# Tuning a minibinder against a bacterial cupin domain

A tryptophan at the end of a run of lysines and arginines marks this site on a bacterial cupin domain-containing protein. A 78-residue minibinder meets it with two helices and the loop between them. All structures and effects on binding here are computed, and none has been tested experimentally.

Target sequence: MKIVKTRYPSFPDVKTDKPLIIKKRRRWQVICGDRGHYRVGAYSPEFTSEKEIKVLEKHSCDEFFMLINGSMSLLLIDDRGKEKILKLEPLKPVFVRDWHNGFCEKGQFTGMAIVVERDEFTTEYRTREELTRTKRKESLR

Starting binder: VTSSYAGLSFRERFRLAKRDFDRRMRNALRNFREDVANIGKGSSPSHSPDPRIQLDDAYGNYVDTQEQVTYDFLDDIA

Each step makes one mutation in the template, the best binder so far, and compares the result with it.

## 1. I53H

With I53H in place, the binder is predicted to underperform the template. Both side chains rest against target R27 from the second helix, so the contacts offer little explanation. Isoleucine may better suit the arginine's hydrocarbon stem.

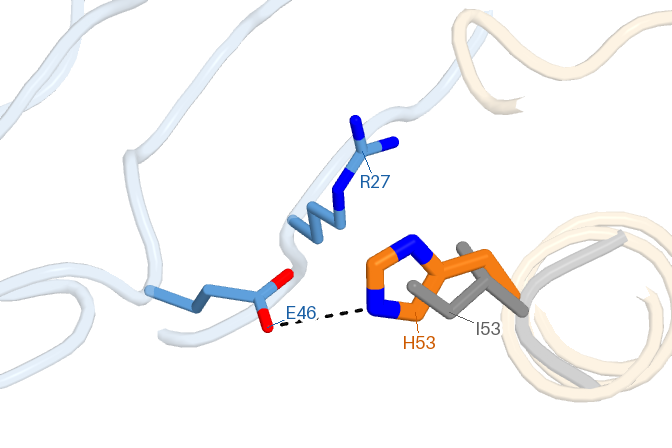
I53H, with the old side chain in gray, the new one in orange, and target R27 and E46 in blue. Only one of the repeated predictions is pictured each time, with dashes for its possible hydrogen bonds; only those that persist from model to model count as bonds in the text.

## 2. D20Y

The D20Y variant's modeled binding is weaker than the template's. In the first helix, aspartate forms a salt bridge with target K15, whereas uncharged tyrosine only grazes target D13 and K15. Binder R24 and Q68 also lose contacts, suggesting that the charge pair helps seat both helices.

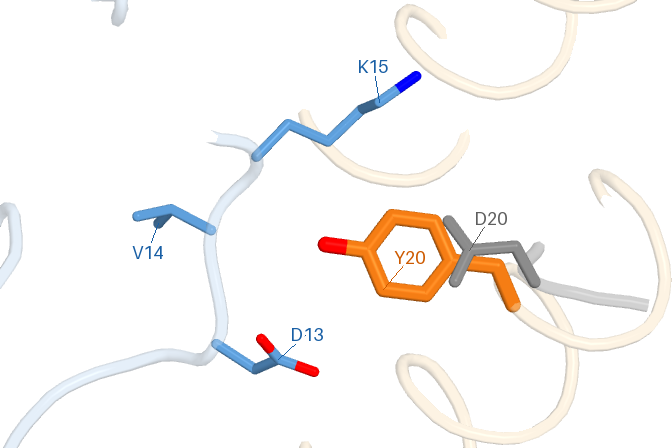
D20Y beside target D13, V14 and K15.

## 3. S43W

Placed in the template, S43W shifts predicted binding unfavorably. The loop serine lightly brushes target V4 through R7, while tryptophan lies against K5 and R7. However, binder E34 and D35 lose their hold on target R7, so the large ring probably displaces more useful partners.

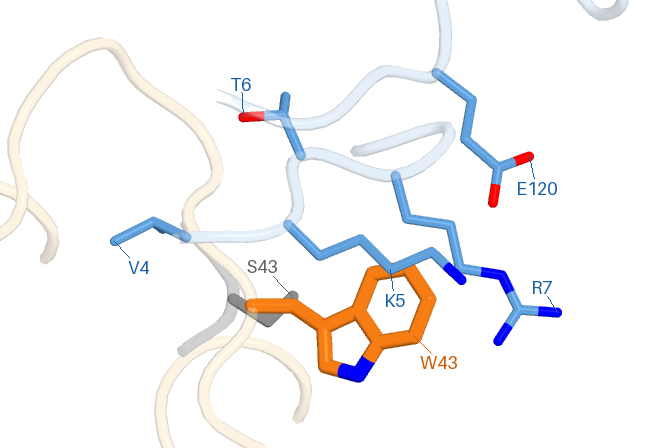
S43W with target V4, K5, T6 and R7.

## 4. S48D

After S48D, the binder is expected to bind more loosely. The serine's backbone hydrogen-bonds to target Y125, but aspartate finds no lasting partner, and binder H47 loses its backbone bond to target R27. The added charge may unsettle the loop's shape.

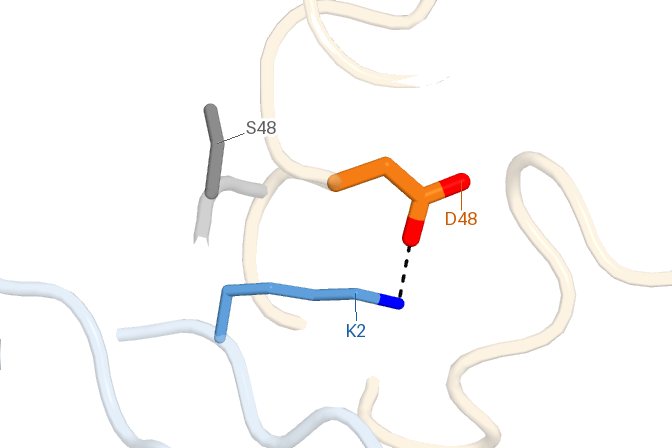
S48D near target K2, with the old binder overlaid on the new pose.

## 5. H47I

Carrying H47I, the binder falls short of the template in the prediction. This loop histidine nestles against target W28, E57 and F121, hydrogen-bonds to E117, and reaches R27 through its backbone. Isoleucine trades all that for a backbone bond to target Y125. The pocket seems to want a flat ring that can hydrogen-bond.

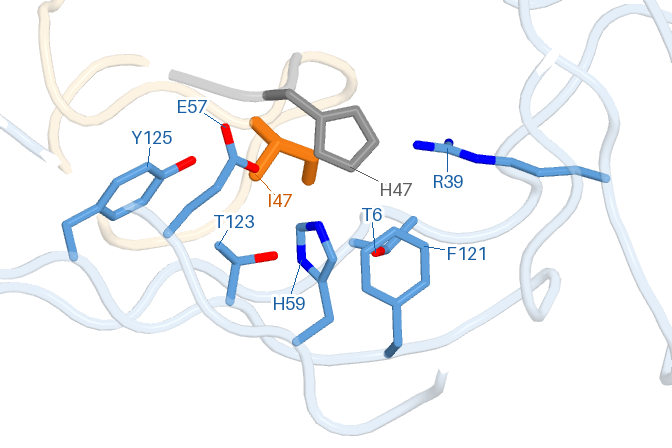
H47I among target R39, E57, H59, F121 and Y125.

## 6. R23M

For R23M, computed binding is weaker than the template's. Arginine reaches from the first helix to form a salt bridge with target D13. Methionine is long but neutral and makes no consistent contact, which points to the charge as the useful feature.

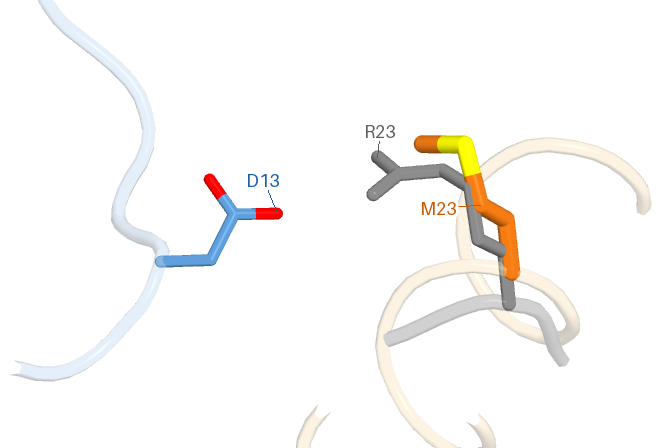
R23M opposite target D13.

## 7. N31D

N31D leaves predicted binding about where it was. Asparagine, in the first helix, only skims target R7 and P9, while aspartate lies against R7 and forms a salt bridge. Binder D35 already pairs with that arginine, so another acid may add little. The template keeps N31.

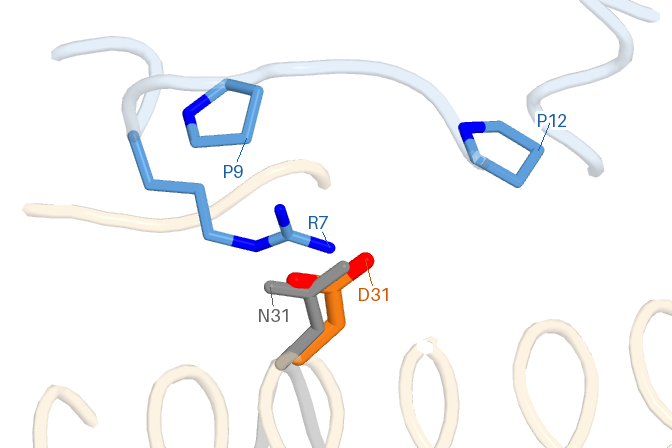
N31D near target R7, P9 and P12.

## 8. P45L

After P45L, the binder is predicted to bind tighter. Leucine retains proline's backbone hydrogen bonds to target W28 and R39, and neighboring binder S44 gains a backbone-to-backbone bond with target R7. Removing the proline ring plausibly frees the loop to align with this part of the target. P45L joins the template.

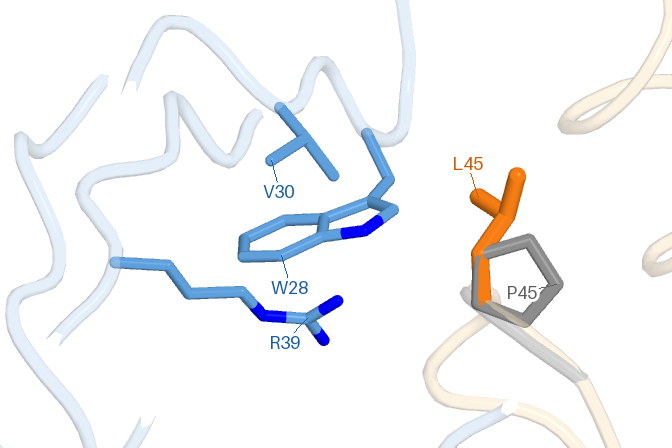
P45L with target W28, V30 and R39.

## 9. S46E

With S46E, the modeled binder underperforms the new template. Serine makes only glancing contact with target R27, W28 and Y125. Glutamate leans on target V4, but binder G42 and S44 lose their backbone pairing with target K5 and R7. The serine may matter mainly for shaping the loop.

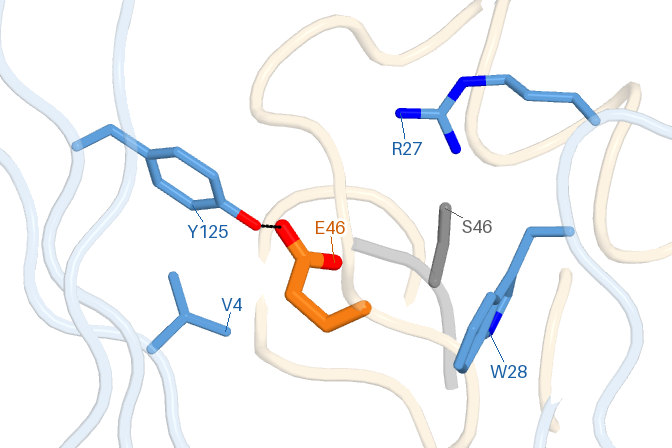
S46E among target V4, R27, W28 and Y125.

## 10. N61W

The N61W variant's predicted binding is far weaker than the template's. From the second helix, asparagine hydrogen-bonds to the backbone of target W28 and V30. Tryptophan instead lies against target R7, S10, F11 and P12, and binder H47 loses its bond to target R27. Broader contact apparently cannot replace well-aimed hydrogen bonds.

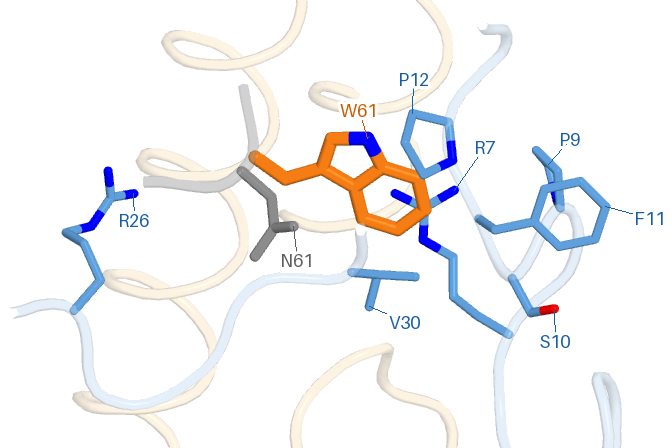
N61W with target R7, S10, F11, P12 and V30.

## 11. T65D

T65D shifts computed binding favorably. Threonine and aspartate alike just brush target P12 from the second helix, so direct contacts do not explain the gain. Longer-range attraction to this lysine- and arginine-rich surface is one possibility. T65D is carried forward alongside P45L.

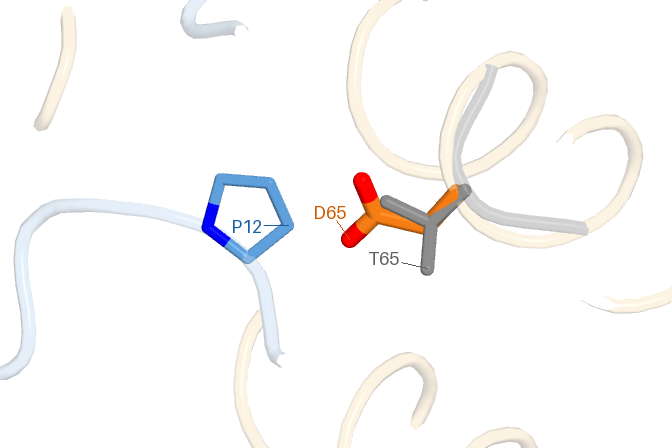
T65D next to target P12.

## 12. D35G

After D35G, the binder is expected to bind far more loosely. The first helix loses its salt bridge to target R7, binder N31 slips off that arginine, and binder G42 and S44 stop pairing with target K5. The aspartate likely anchors this whole region, and glycine may also weaken the helix.

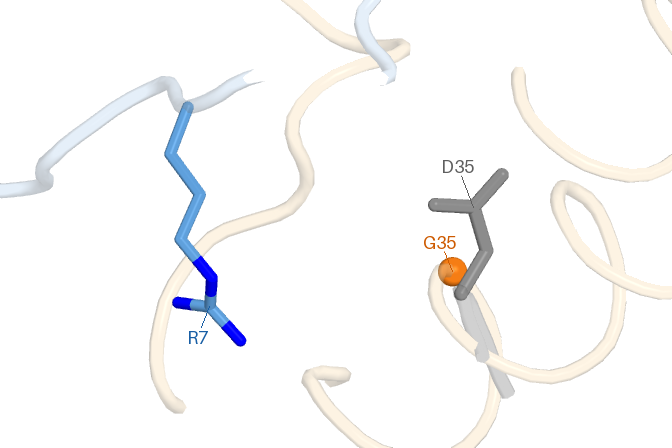
D35G facing target R7.

## 13. N31D

With N31D in the updated template, predicted binding is essentially unchanged. Asparagine now rests against target R7, and aspartate again adds a salt bridge. Elsewhere, binder D65 settles against target P12, while binder G60 loses its backbone bond to target R26. These changes may offset each other, and N31 stays.

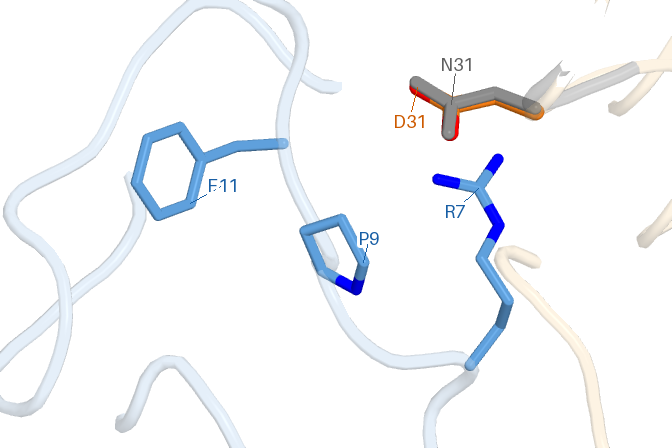
N31D near target R7, P9 and F11.

## 14. S46A

For S46A, modeled binding is weaker than the template's. Alanine gains a backbone bond to target R27, and binder S44 gains one to target R39. Yet the loop's pairing with target K5 and R7 disappears, as it did with glutamate. Since even a small replacement does this, serine's hydroxyl may help hold the loop in shape.

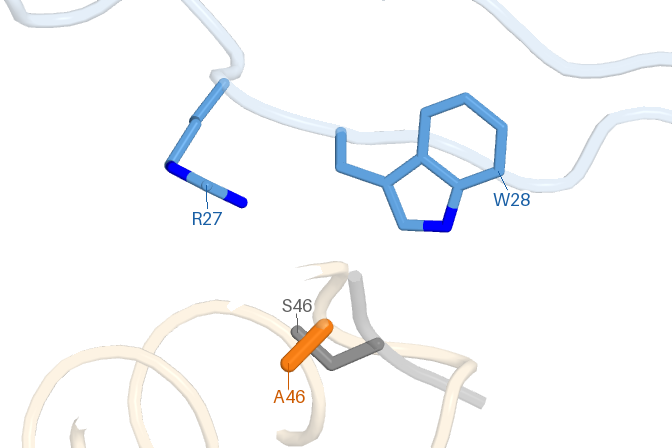
S46A beside target R27 and W28.

## 15. D35E

D35E moves predicted binding in an unfavorable direction. Glutamate keeps the charge but fails to maintain the salt bridge with target R7, and binder N31, N61 and Q68 each give up contact. Together with the glycine result, this suggests that the position needs both a negative charge and aspartate's shorter reach.

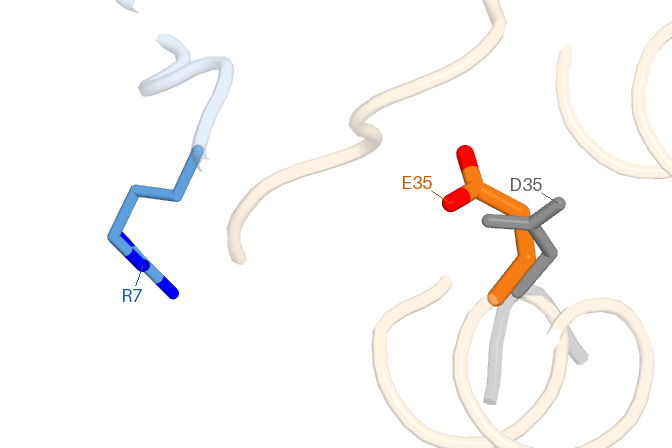
D35E opposite target R7.

## 16. N27L

After N27L, the binder is expected to bind much as before. This first-helix asparagine hydrogen-bonds to target D13, while leucine simply rests against it. The bond seems dispensable, perhaps because binder R23 and R24 also hold D13. The template retains N27.

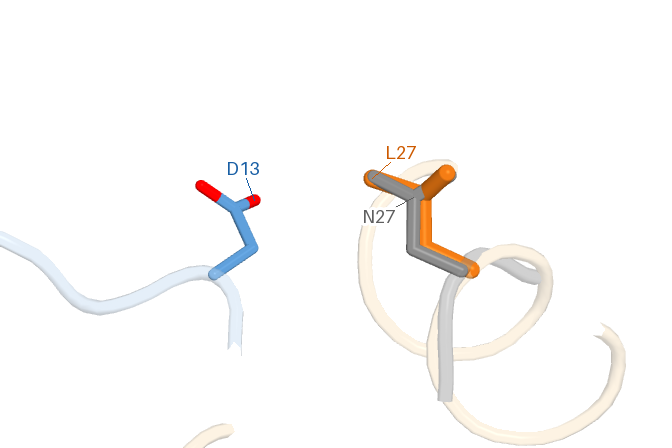
N27L beside target D13.

## 17. Q68Y

With Q68Y, the binder is computed to underperform the template. Glutamine, in the second helix, hydrogen-bonds to the backbone of target P19 and I21. Tyrosine keeps the I21 bond and lies against target V14 and L20, but loses P19. Binder D72 gains a salt bridge to target K18, while binder N27, N61 and Y71 lose contacts. The slimmer amide probably fits this stretch better.

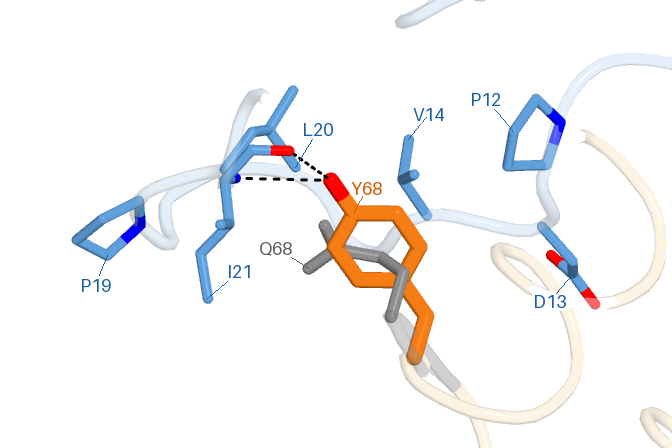
Q68Y with target V14, P19, L20 and I21.

## 18. N61D

The N61D variant's predicted binding is far weaker than the template's. Aspartate is close to asparagine in size, yet it loses the backbone bonds and only skims target W28, Q29 and V30. It cannot donate a side-chain hydrogen bond, so this result and the tryptophan one both point to the amide itself.

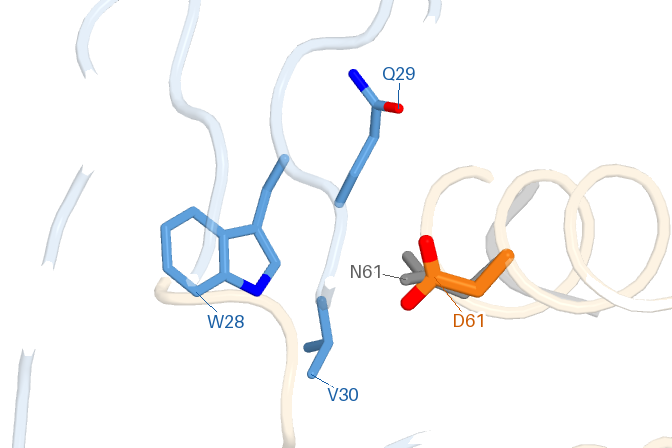
N61D alongside target W28, Q29 and V30.

## 19. H47V

H47V shifts modeled binding sharply for the worse. Of histidine's partners, valine keeps only target E57. Binder G42 and S44 also let go of target K5, and binder N27 of target D13. As with isoleucine, a branched hydrocarbon seems unable to replace the polar ring.

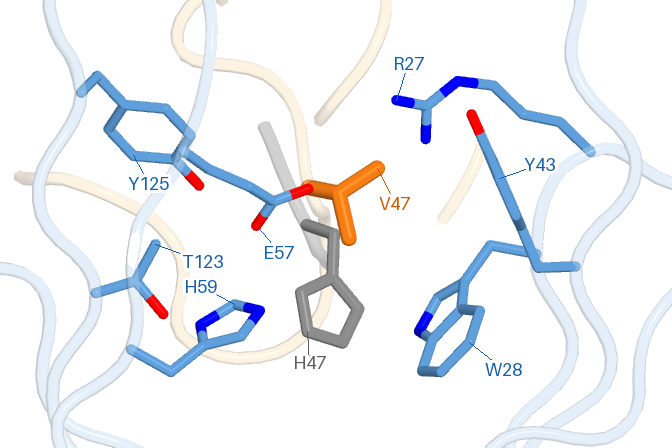
H47V among target R27, W28, E57, H59 and Y125.

## The resulting binder

The best design combines P45L and T65D. It is predicted to bind far better than the starting binder, and its modeled interface is a confident one.

Final binder: VTSSYAGLSFRERFRLAKRDFDRRMRNALRNFREDVANIGKGSSLSHSPDPRIQLDDAYGNYVDDQEQVTYDFLDDIA

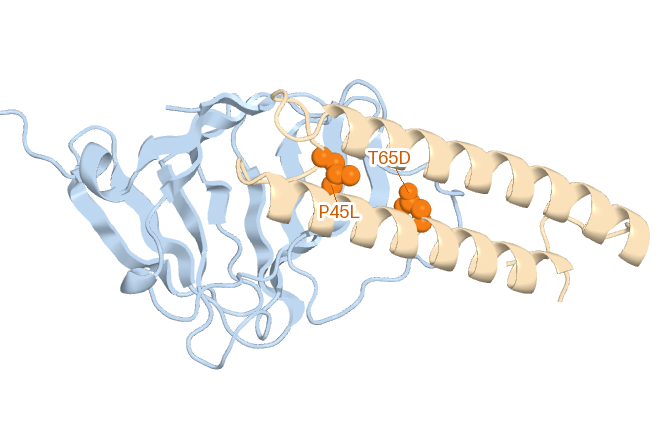
The final complex, with the target in pale blue, the binder in pale orange and the mutated side chains as orange spheres.

## What this target wants

The predictions favor precise polar contacts. Binder H47 supplies a hydrogen-bonding ring beside target W28 and E117, N61 offers an amide to the backbone of target W28 and V30, and D35 presents a short acid to target R7. The largest predicted losses come at these positions.

Around them, the models favor binder D20 opposite target K15, R23 opposite target D13, I53 against target R27, and Q68 along the backbone of target P19 and I21. Aspartate is preferred to threonine at binder position 65, while positions 27 and 31 tolerate the replacements tried. In the binder's loop, leucine at 45 and serine at 43, 46 and 48 are favored, probably because they let the backbone lie against the target.

Avoid swapping small polar residues for bulky aromatics, or H47 for a branched hydrocarbon. Although the site is rich in positive charge, avoid adding acids indiscriminately: at binder positions 46, 48 and 61, they cost backbone hydrogen bonds and weaken predicted binding.